User: How does this antibody Fv sit on its target, the flagellar protein FlbD from Micrococcales?

Target: MIVVTRLDGRHFAVNPDLIERIFESPDTTLVMADGARFIVTEAMVEVIEKIAHFRARVISIAYNDDDEGATTRTSPRLSIIHPTGPAGGATTGGH

Starting design: VH: QITLKESGPTLVKPTQTLTLTCTVSGFSLSYSSVHWIRQPPGKALEWLGVITIRGKPHYNAAFMSRLTITKDNSKNQVVLTMNNMDPVDTATYYCARLDNQLKAFDYWGQGTLVTVSS VL: DIQMTQSPSSLSASVGDRVTITCKASQDDIYFLAWYQQKPGKAPKLLIYDASKRYTGVPDRFSGSGYGTDFTFTISSLQPEDIATYFCQQSDETPYTFGQGTKLEIK

A model of the two together, with the target as the first chain:
């Protein structure tokens, strides 16, 4: 999940694997695989960087899992990286 | 109830600066962008530019050196300034709302003909 | 910049005829493609968006289709009130660009 910002300043999390296209024309528009469209305040390059950072972090967690422990059960660190943003996916998926 | 209206001078002399104001009603400039588009007589429409919802201007490179677009969300106004006018700039000037979902211009002002001549 | 080239530049047809206008883009994968109607002395009106979807209140005799670089606008049965200039427009990237227009006249 990556966190992006609505036009009114509120944040929401989006699954970057479901972003089909990004247009900057000139406001940044995320076109989702199901046809939903979201206008975000971030520049297109910022969204791309967020996606890159998310994927790099997933890979880093996978390779460093034994340092952060065999904590697959209820680790507090896993709760820190829970990707459910404060925006809530349901409020942005209805459009 | 969504309306846009262009206002400003209809006659401008060569080298002068044109200033047009688009006054909008029935929607918020915080959630929709208003673009400037012109149409020379008998010719295709030309996109001039926009000030984005976040206040960043984007201009057609053909006009960028002499074009400024600003807005005041509280006054419901978008202002076009175009320096160094020339007779080839004679056109009907429109402001139009881009619908964020349609990515198309769903509402247009009536347009104002600006004539550039001595 | 993306160039939009319309064909034909003018067209004359009878009431009830099927009318077809084409629009070709200079770049592939145009996603946001719109069609407008403009009557003399009036601002344009939006008819079609997303290449094929009718705008609210647009009669169903107006339709659009196409993908890639080749887009088609059709009036299935021409009416007297359809005298106008029609043009396509892309919103994929700035500067937004318009076709040069097709002037439609009725015999």
């Amino acid at each position: 999940m990556i966190v992006v910002t609505r036009l009114d300043g509120r944040h929401f999390a989006v699954n970057p694997d479901l972003i089909e296209r990004i247009f900057e024309s000139p406001d940044t528009t995320l076109v989702m695989a199901d046809g939903a469209r979201f206008i975000v305040t971030e520049a297109m390059v910022e969204v791309i960087e967020k996606i890159a950072h998310f994927r790099a972090r997933v890979i880093s967690i996978a390779y460093n899992d034994d340092d952060e422990g065999a904590t697959t059960r209820t680790s507090p660190r896993l709760s820190i990286i829970h990707p459910t943003g404060p925006a809530g996916g349901a409020t942005t998926g209805g459009h | 109830q969504i309306t846009l209206k262009e206002s400003g001078p209809t006659l401008v002399k060569p080298t002068q600066t044109l200033t047009l104001t688009c006054t909008v009603s029935g929607f918020s400039l915080s959630y929709s962008s208003v673009h400037w588009i012109r149409q020379p007589p008998g010719k295709a429409l030309e996109w001039l530019g926009v000030i984005t919802i976040r206040g960043k201007p984007h201009y057609n490179a053909a006009f960028m050196s002499r074009l400024t677009i600003t807005k005041d969300n509280s006054k419901n106004q978008v202002v076009l300034t175009m320096n160094n006018m020339d007779p080839v700039d004679t056109a009907t000037y429109y402001c139009a709302r881009l619908d964020n979902q349609l990515k198309a211009f769903d509402y247009w002002g009536q347009g104002t003909l600006v004539t550039v001549s001595s | 910049d993306i160039q939009m080239t319309q064909s034909p530049s003018s067209l004359s047809a009878s009431v009830g005829d099927r009318v077809t206008i084409t629009c070709k883009a200079s770049q592939d994968d145009i996603y946001f493609l719109a069609w407008y109607q403009q009557k003399p002395g009036k601002a344009p009106k939006l008819l079609i968006y997303d290449a094929s979807k009718r705008y609210t209140g647009v009669p169903d005799r107006f339709s659009g289709s196409g993908y890639g670089t080749d887009f088609t606008f059709t009036i299935s049965s021409l009416q007297p009130e359809d005298i106008a200039t029609y043009f396509c427009q892309q919103s994929d990237e700035t500067p937004y660009t318009f076709g040069q227009g097709t002037k439609l006249e009725i015999k």

Expert: The heavy chain surrounds target Pro26 and reaches Leu7, Thr29, Ile39 and Thr41. The light chain lays aromatic rings against target Phe23, hydrogen-bonds to Ser25 and forms a salt bridge with Arg37. All structures and outcomes here are computed predictions, unverified by measurement.

Binder residues carry H: or L: for the heavy or light chain, and target residues have no prefix. Numbering is sequential along each chain.

User: What does L:D29T + L:F32M + L:E93A do in the first trial?

Expert: L:Phe32 rests against Phe23 and Arg37, while L:Asp29 grazes Arg21 and L:Glu93 grazes Ser25. Predicted binding is greatly reduced, and the variant cannot be placed reliably. Losing the ring may matter, but the replacements cannot be judged separately. The start remains the parent sequence, the best design so far, on which each trial builds.

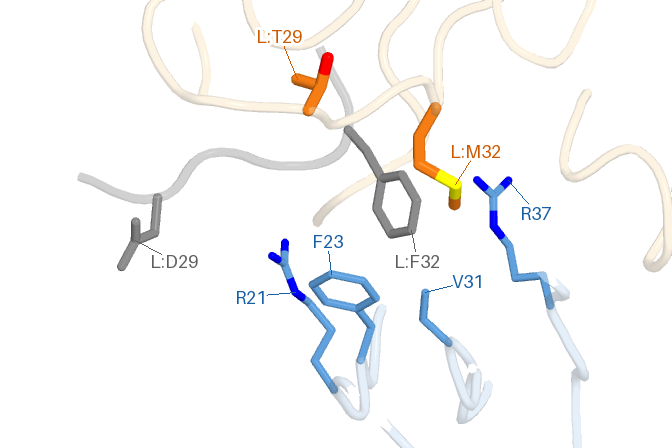
L:F32M and L:D29T beside Arg21, Phe23, Val31 and Arg37, with old side chains gray, new ones orange and target residues blue. Here and below, any dashes link polar atoms that lie close in one sampled model; the text follows the consensus of the predictions, so the two can differ.

User: What about H:L102Y?

Expert: H:Leu102 only brushes Arg37. Predicted binding is essentially unchanged, so the parent sequence stays. Tyrosine also just brushes Arg37, and H:Lys103 loses its packing against Thr29. The ring apparently finds little to grip.

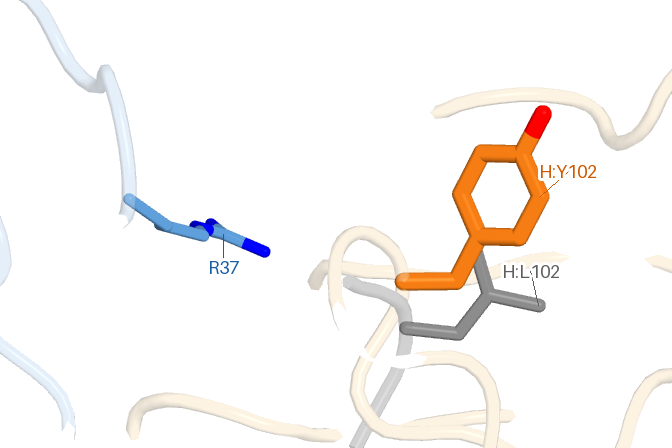
H:L102Y beside target Arg37.

User: And L:D50T?

Expert: L:Asp50 makes the salt bridge to Arg37. Predicted affinity is lower, and no dependable pose emerges. Neutral threonine cannot supply the complementary charge, which probably explains the loss.

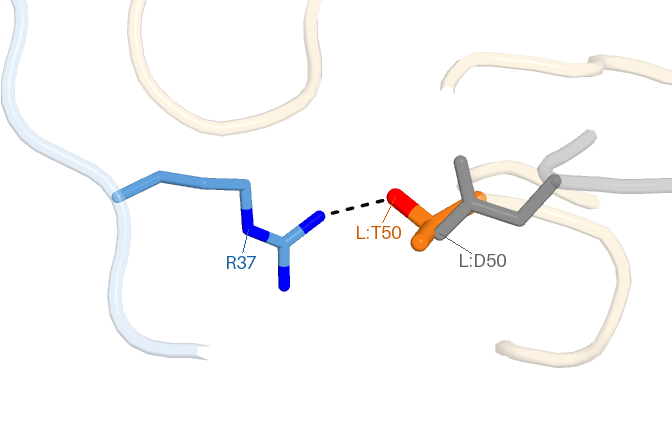
L:D50T beside target Arg37.

User: How does H:L98V + L:D29S + L:D92E fare?

Expert: L:Asp92 lies against Phe23, while H:Leu98 and L:Asp29 skim Ser25 and Arg21, respectively. The variant is inferior by the score. Its placement is uncertain, and no single replacement can be blamed.

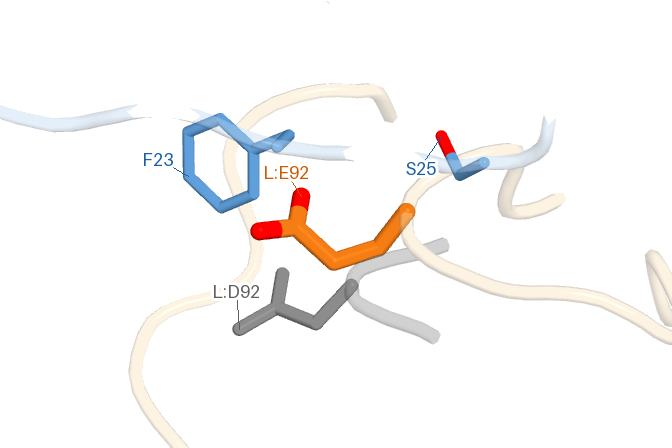
L:D92E near target Phe23 and Ser25.

User: What happens with H:R54Y?

Expert: H:Arg54 leans on Thr41. Predicted affinity is about the same, and arginine stays. Tyrosine keeps that contact and adds Leu7, suggesting that positive charge is dispensable here.

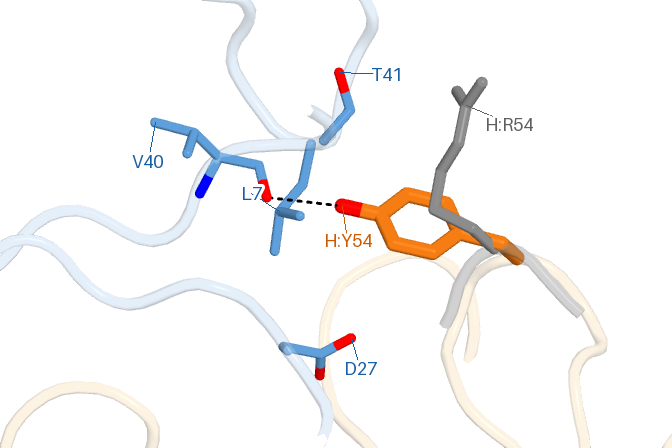
H:R54Y among target Leu7, Asp27, Val40 and Thr41.

User: And H:L102R + L:D50P + L:E93I?

Expert: L:Asp50 pairs with Arg37, H:Leu102 hardly reaches it, and L:Glu93 grazes Ser25. By the model, this variant is less likely to bind, and its pose is unresolved. Removing the aspartate again is a plausible cause, though proline's rigidity or a new positive charge near Arg37 could contribute.

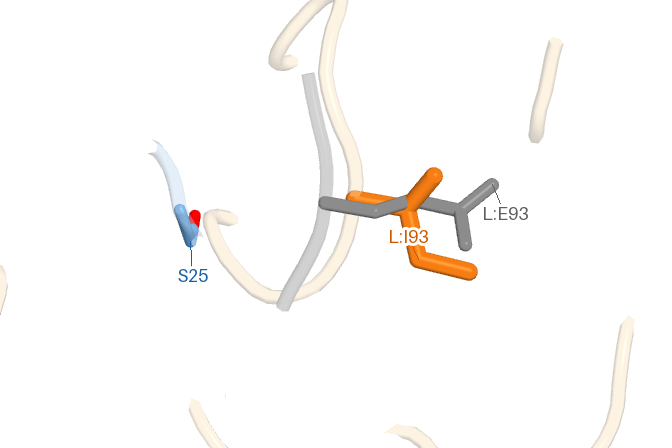
L:E93I near target Ser25, with the variant overlaid on the parent sequence's pose.

User: What does H:T52S do?

Expert: H:Thr52 sits against Pro26. Predicted binding is improved, and this becomes the parent sequence. Serine keeps the contact, H:Arg54 gains a backbone hydrogen bond to Asp27, and L:Lys53 no longer lies close to the like-charged Arg37. Dropping a methyl group may let the loop settle more comfortably.

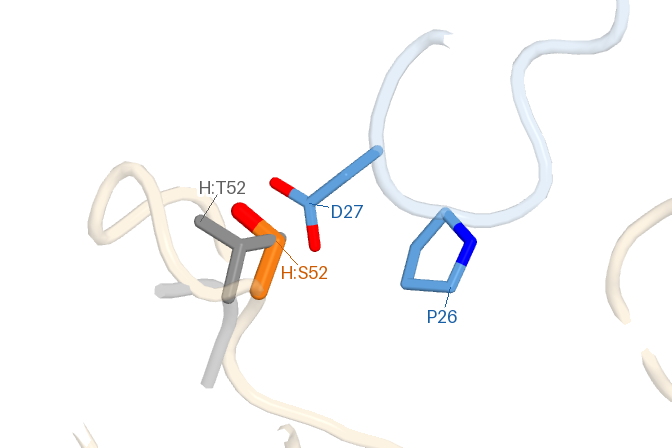
H:T52S beside target Pro26 and Asp27.

User: How about H:S30R + H:I53L + L:Y96F?

Expert: H:Ser30 grazes Leu7. H:Ile53 contacts Leu7 and Asp27, with a backbone hydrogen bond to the latter, and L:Tyr96 both touches and hydrogen-bonds to Ser25. The combination is superior by the score and becomes the parent sequence.

H:Arg30 and H:Leu53 keep their predecessors' contacts, while L:Phe96 retains only the packing. Also lost are a salt bridge from H:Arg54 to Glu24 and a backbone hydrogen bond from L:Asp92 to Ser25. These contacts do not explain the gain.

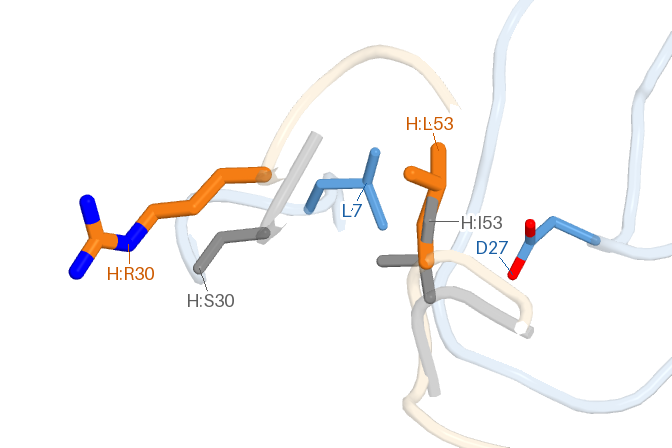
H:I53L and H:S30R near target Leu7 and Asp27.

User: What follows from H:Y31I?

Expert: H:Tyr31 rests on Leu7. The variant is roughly level by the score and is not carried forward. Isoleucine makes no lasting target contact, so this packing seems to contribute little.

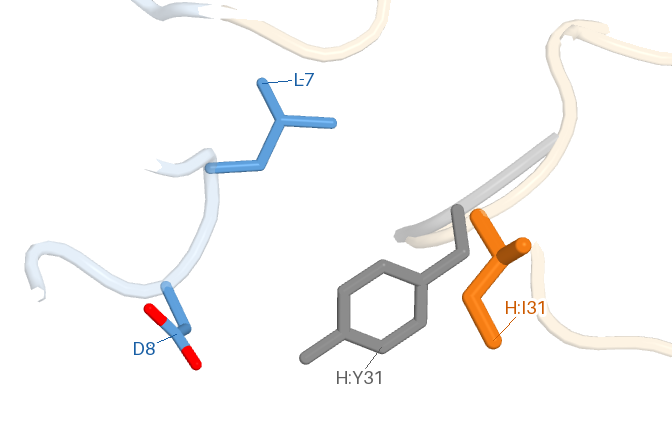
H:Y31I near target Leu7 and Asp8.

User: And H:S52A + H:R54L + L:Y31F?

Expert: H:Ser52 touches Pro26, H:Arg54 hydrogen-bonds to Asp27 and Thr41, and L:Tyr31 covers Arg21, Phe23 and Val31. Predicted binding is about unchanged, so the parent sequence stands. All three positions keep their packing, although H:Leu54 lacks the hydrogen bonds. Fit may matter more than polar groups at these sites.

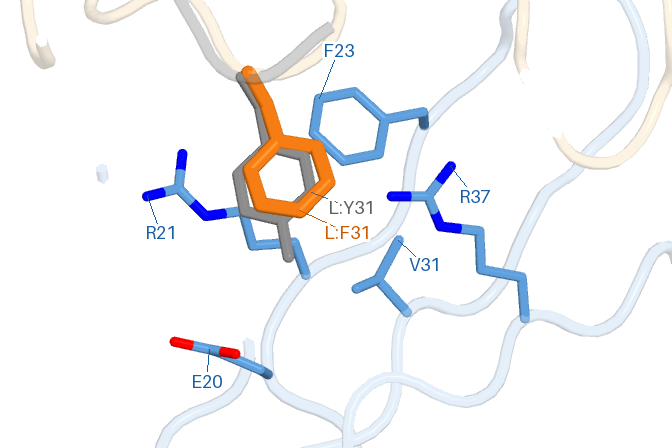
L:Y31F with target residues including Arg21, Phe23 and Val31.

User: What about L:F32V?

Expert: L:Phe32 spans Phe23 and Arg37. Predicted affinity is much lower, with no trustworthy pose. A phenyl ring can pack against both an aromatic neighbor and arginine's flat charged group, and valine is probably too short to do so.

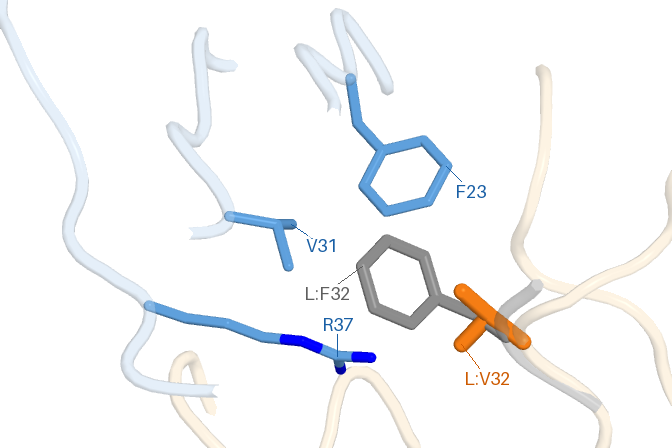
L:F32V near target Phe23, Val31 and Arg37.

User: How does L:D29I fare?

Expert: In this parent sequence, L:Asp29 makes a backbone hydrogen bond to Arg21. The model rates the variant far less likely to bind and cannot place it with confidence. Aspartate may support the loop's shape or complement the arginine's charge in ways a branched hydrocarbon cannot.

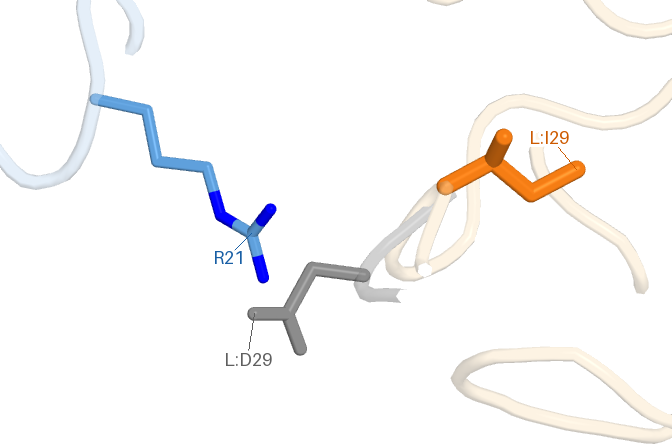
L:D29I near target Arg21, with the variant overlaid on the parent sequence's pose.

User: And H:V50L?

Expert: H:Val50 lies against Pro26. Predicted binding is sharply reduced. Leucine still touches the proline, but H:Ser52 no longer does, and H:Lys103 loses its hydrogen bond to the Ser25 backbone. The longer side chain probably crowds this target loop out of position.

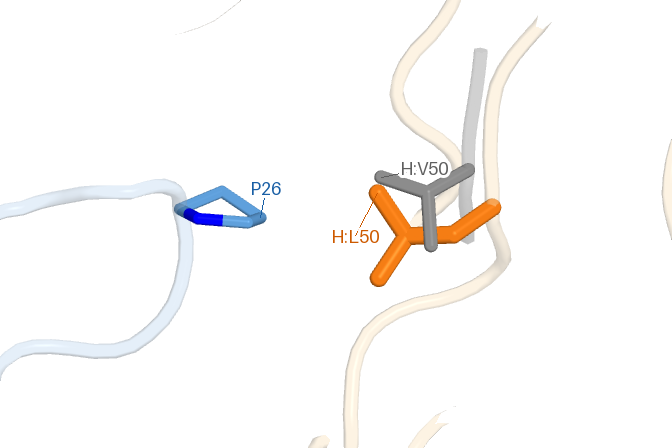
H:V50L beside target Pro26.

User: What does H:R54K + L:D92Q + L:F96Y do?

Expert: H:Arg54 hydrogen-bonds to Asp27 and Thr41, L:Asp92 meets Phe23, and L:Phe96 meets Ser25. Predicted affinity is lower. H:Lys54 holds Thr41 but not Asp27, L:Gln92 keeps Phe23, and L:Tyr96 trades packing for a hydrogen bond to the Ser25 backbone. H:Ser52 loses Pro26 and H:Lys103 loses Thr29. That loosening may explain the result, though no replacement is isolated.

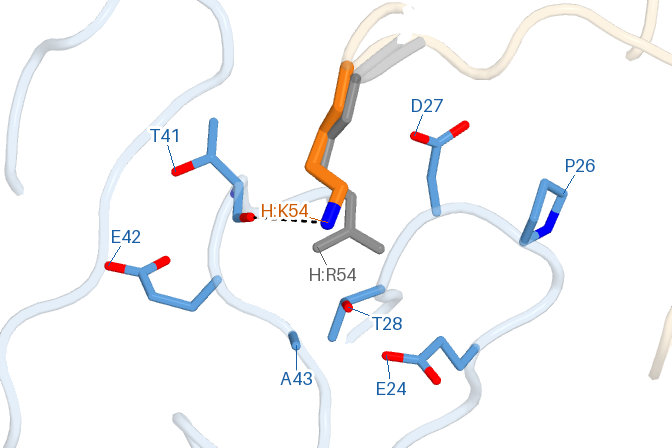
H:R54K with target residues including Glu24, Asp27, Thr41 and Ala43.

User: What happens with L:F32G?

Expert: L:Phe32 supplies the ring against Phe23 and Arg37. The variant is far inferior by the score, and its pose is uncertain. Glycine removes the side chain and adds flexibility. Together with the valine result, this suggests the position needs the ring's bulk.

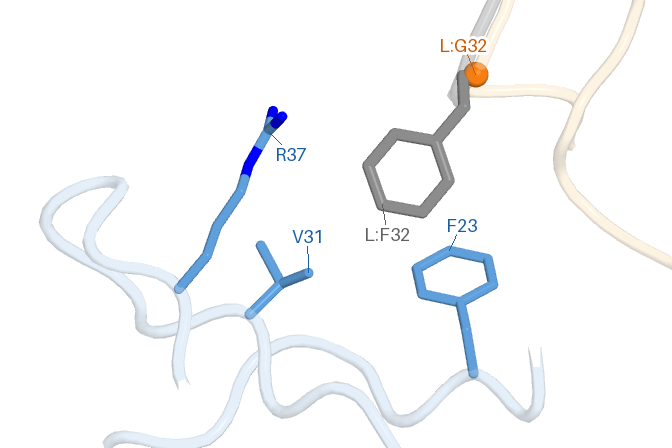
L:F32G near target Phe23, Val31 and Arg37, with the variant overlaid on the parent sequence's pose.

User: And H:L53I?

Expert: H:Leu53 touches Leu7 and Asp27, with a backbone hydrogen bond to the latter. Predicted affinity is higher, making this the parent sequence. The restored isoleucine keeps those contacts, and H:Arg54 gains packing against Ala43. Branching nearer the backbone may position the loop better. The earlier combined gain therefore probably comes from H:S30R, L:Y96F or both.

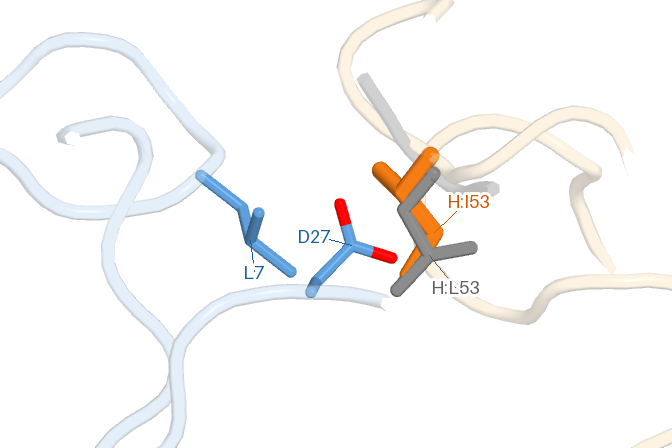
H:L53I beside target Leu7 and Asp27.

User: Which design is best overall?

Expert: The one carrying H:S30R + H:T52S + L:Y96F. It is far superior to the start by the score, with moderate confidence in its predicted interface.

Final design: VH: QITLKESGPTLVKPTQTLTLTCTVSGFSLRYSSVHWIRQPPGKALEWLGVISIRGKPHYNAAFMSRLTITKDNSKNQVVLTMNNMDPVDTATYYCARLDNQLKAFDYWGQGTLVTVSS VL: DIQMTQSPSSLSASVGDRVTITCKASQDDIYFLAWYQQKPGKAPKLLIYDASKRYTGVPDRFSGSGYGTDFTFTISSLQPEDIATYFCQQSDETPFTFGQGTKLEIK

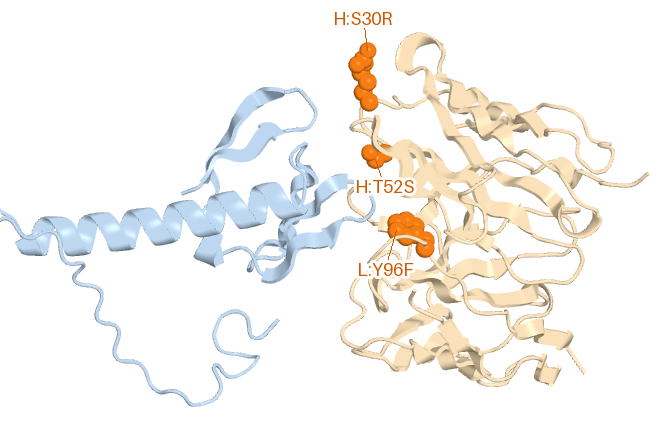
The whole final complex, with the target pale blue, the binder pale orange and side chains differing from the start as orange spheres.

User: What does this target want from a binder?

Expert: Along the strands bearing Arg21, Phe23 and Arg37, the predictions favor aromatic packing flanked by acids: L:Phe32, a ring at L:31, L:Asp50 opposite Arg37 and L:Asp29 near Arg21.

Around the loop bearing Ser25 and Pro26, they favor a close fit, with compact H:Val50 and small H:Ser52, while H:Ile53 reaches Leu7 and Asp27. The best design also has L:Phe96 against Ser25 and H:Lys103 hydrogen-bonding to Ser25 and Thr29, though neither is tested alone. H:31, H:54 and H:102 appear more tolerant.

The predictions argue against shrinking L:Phe32, removing the charge of L:Asp50, making L:Asp29 hydrophobic or adding bulk at H:Val50.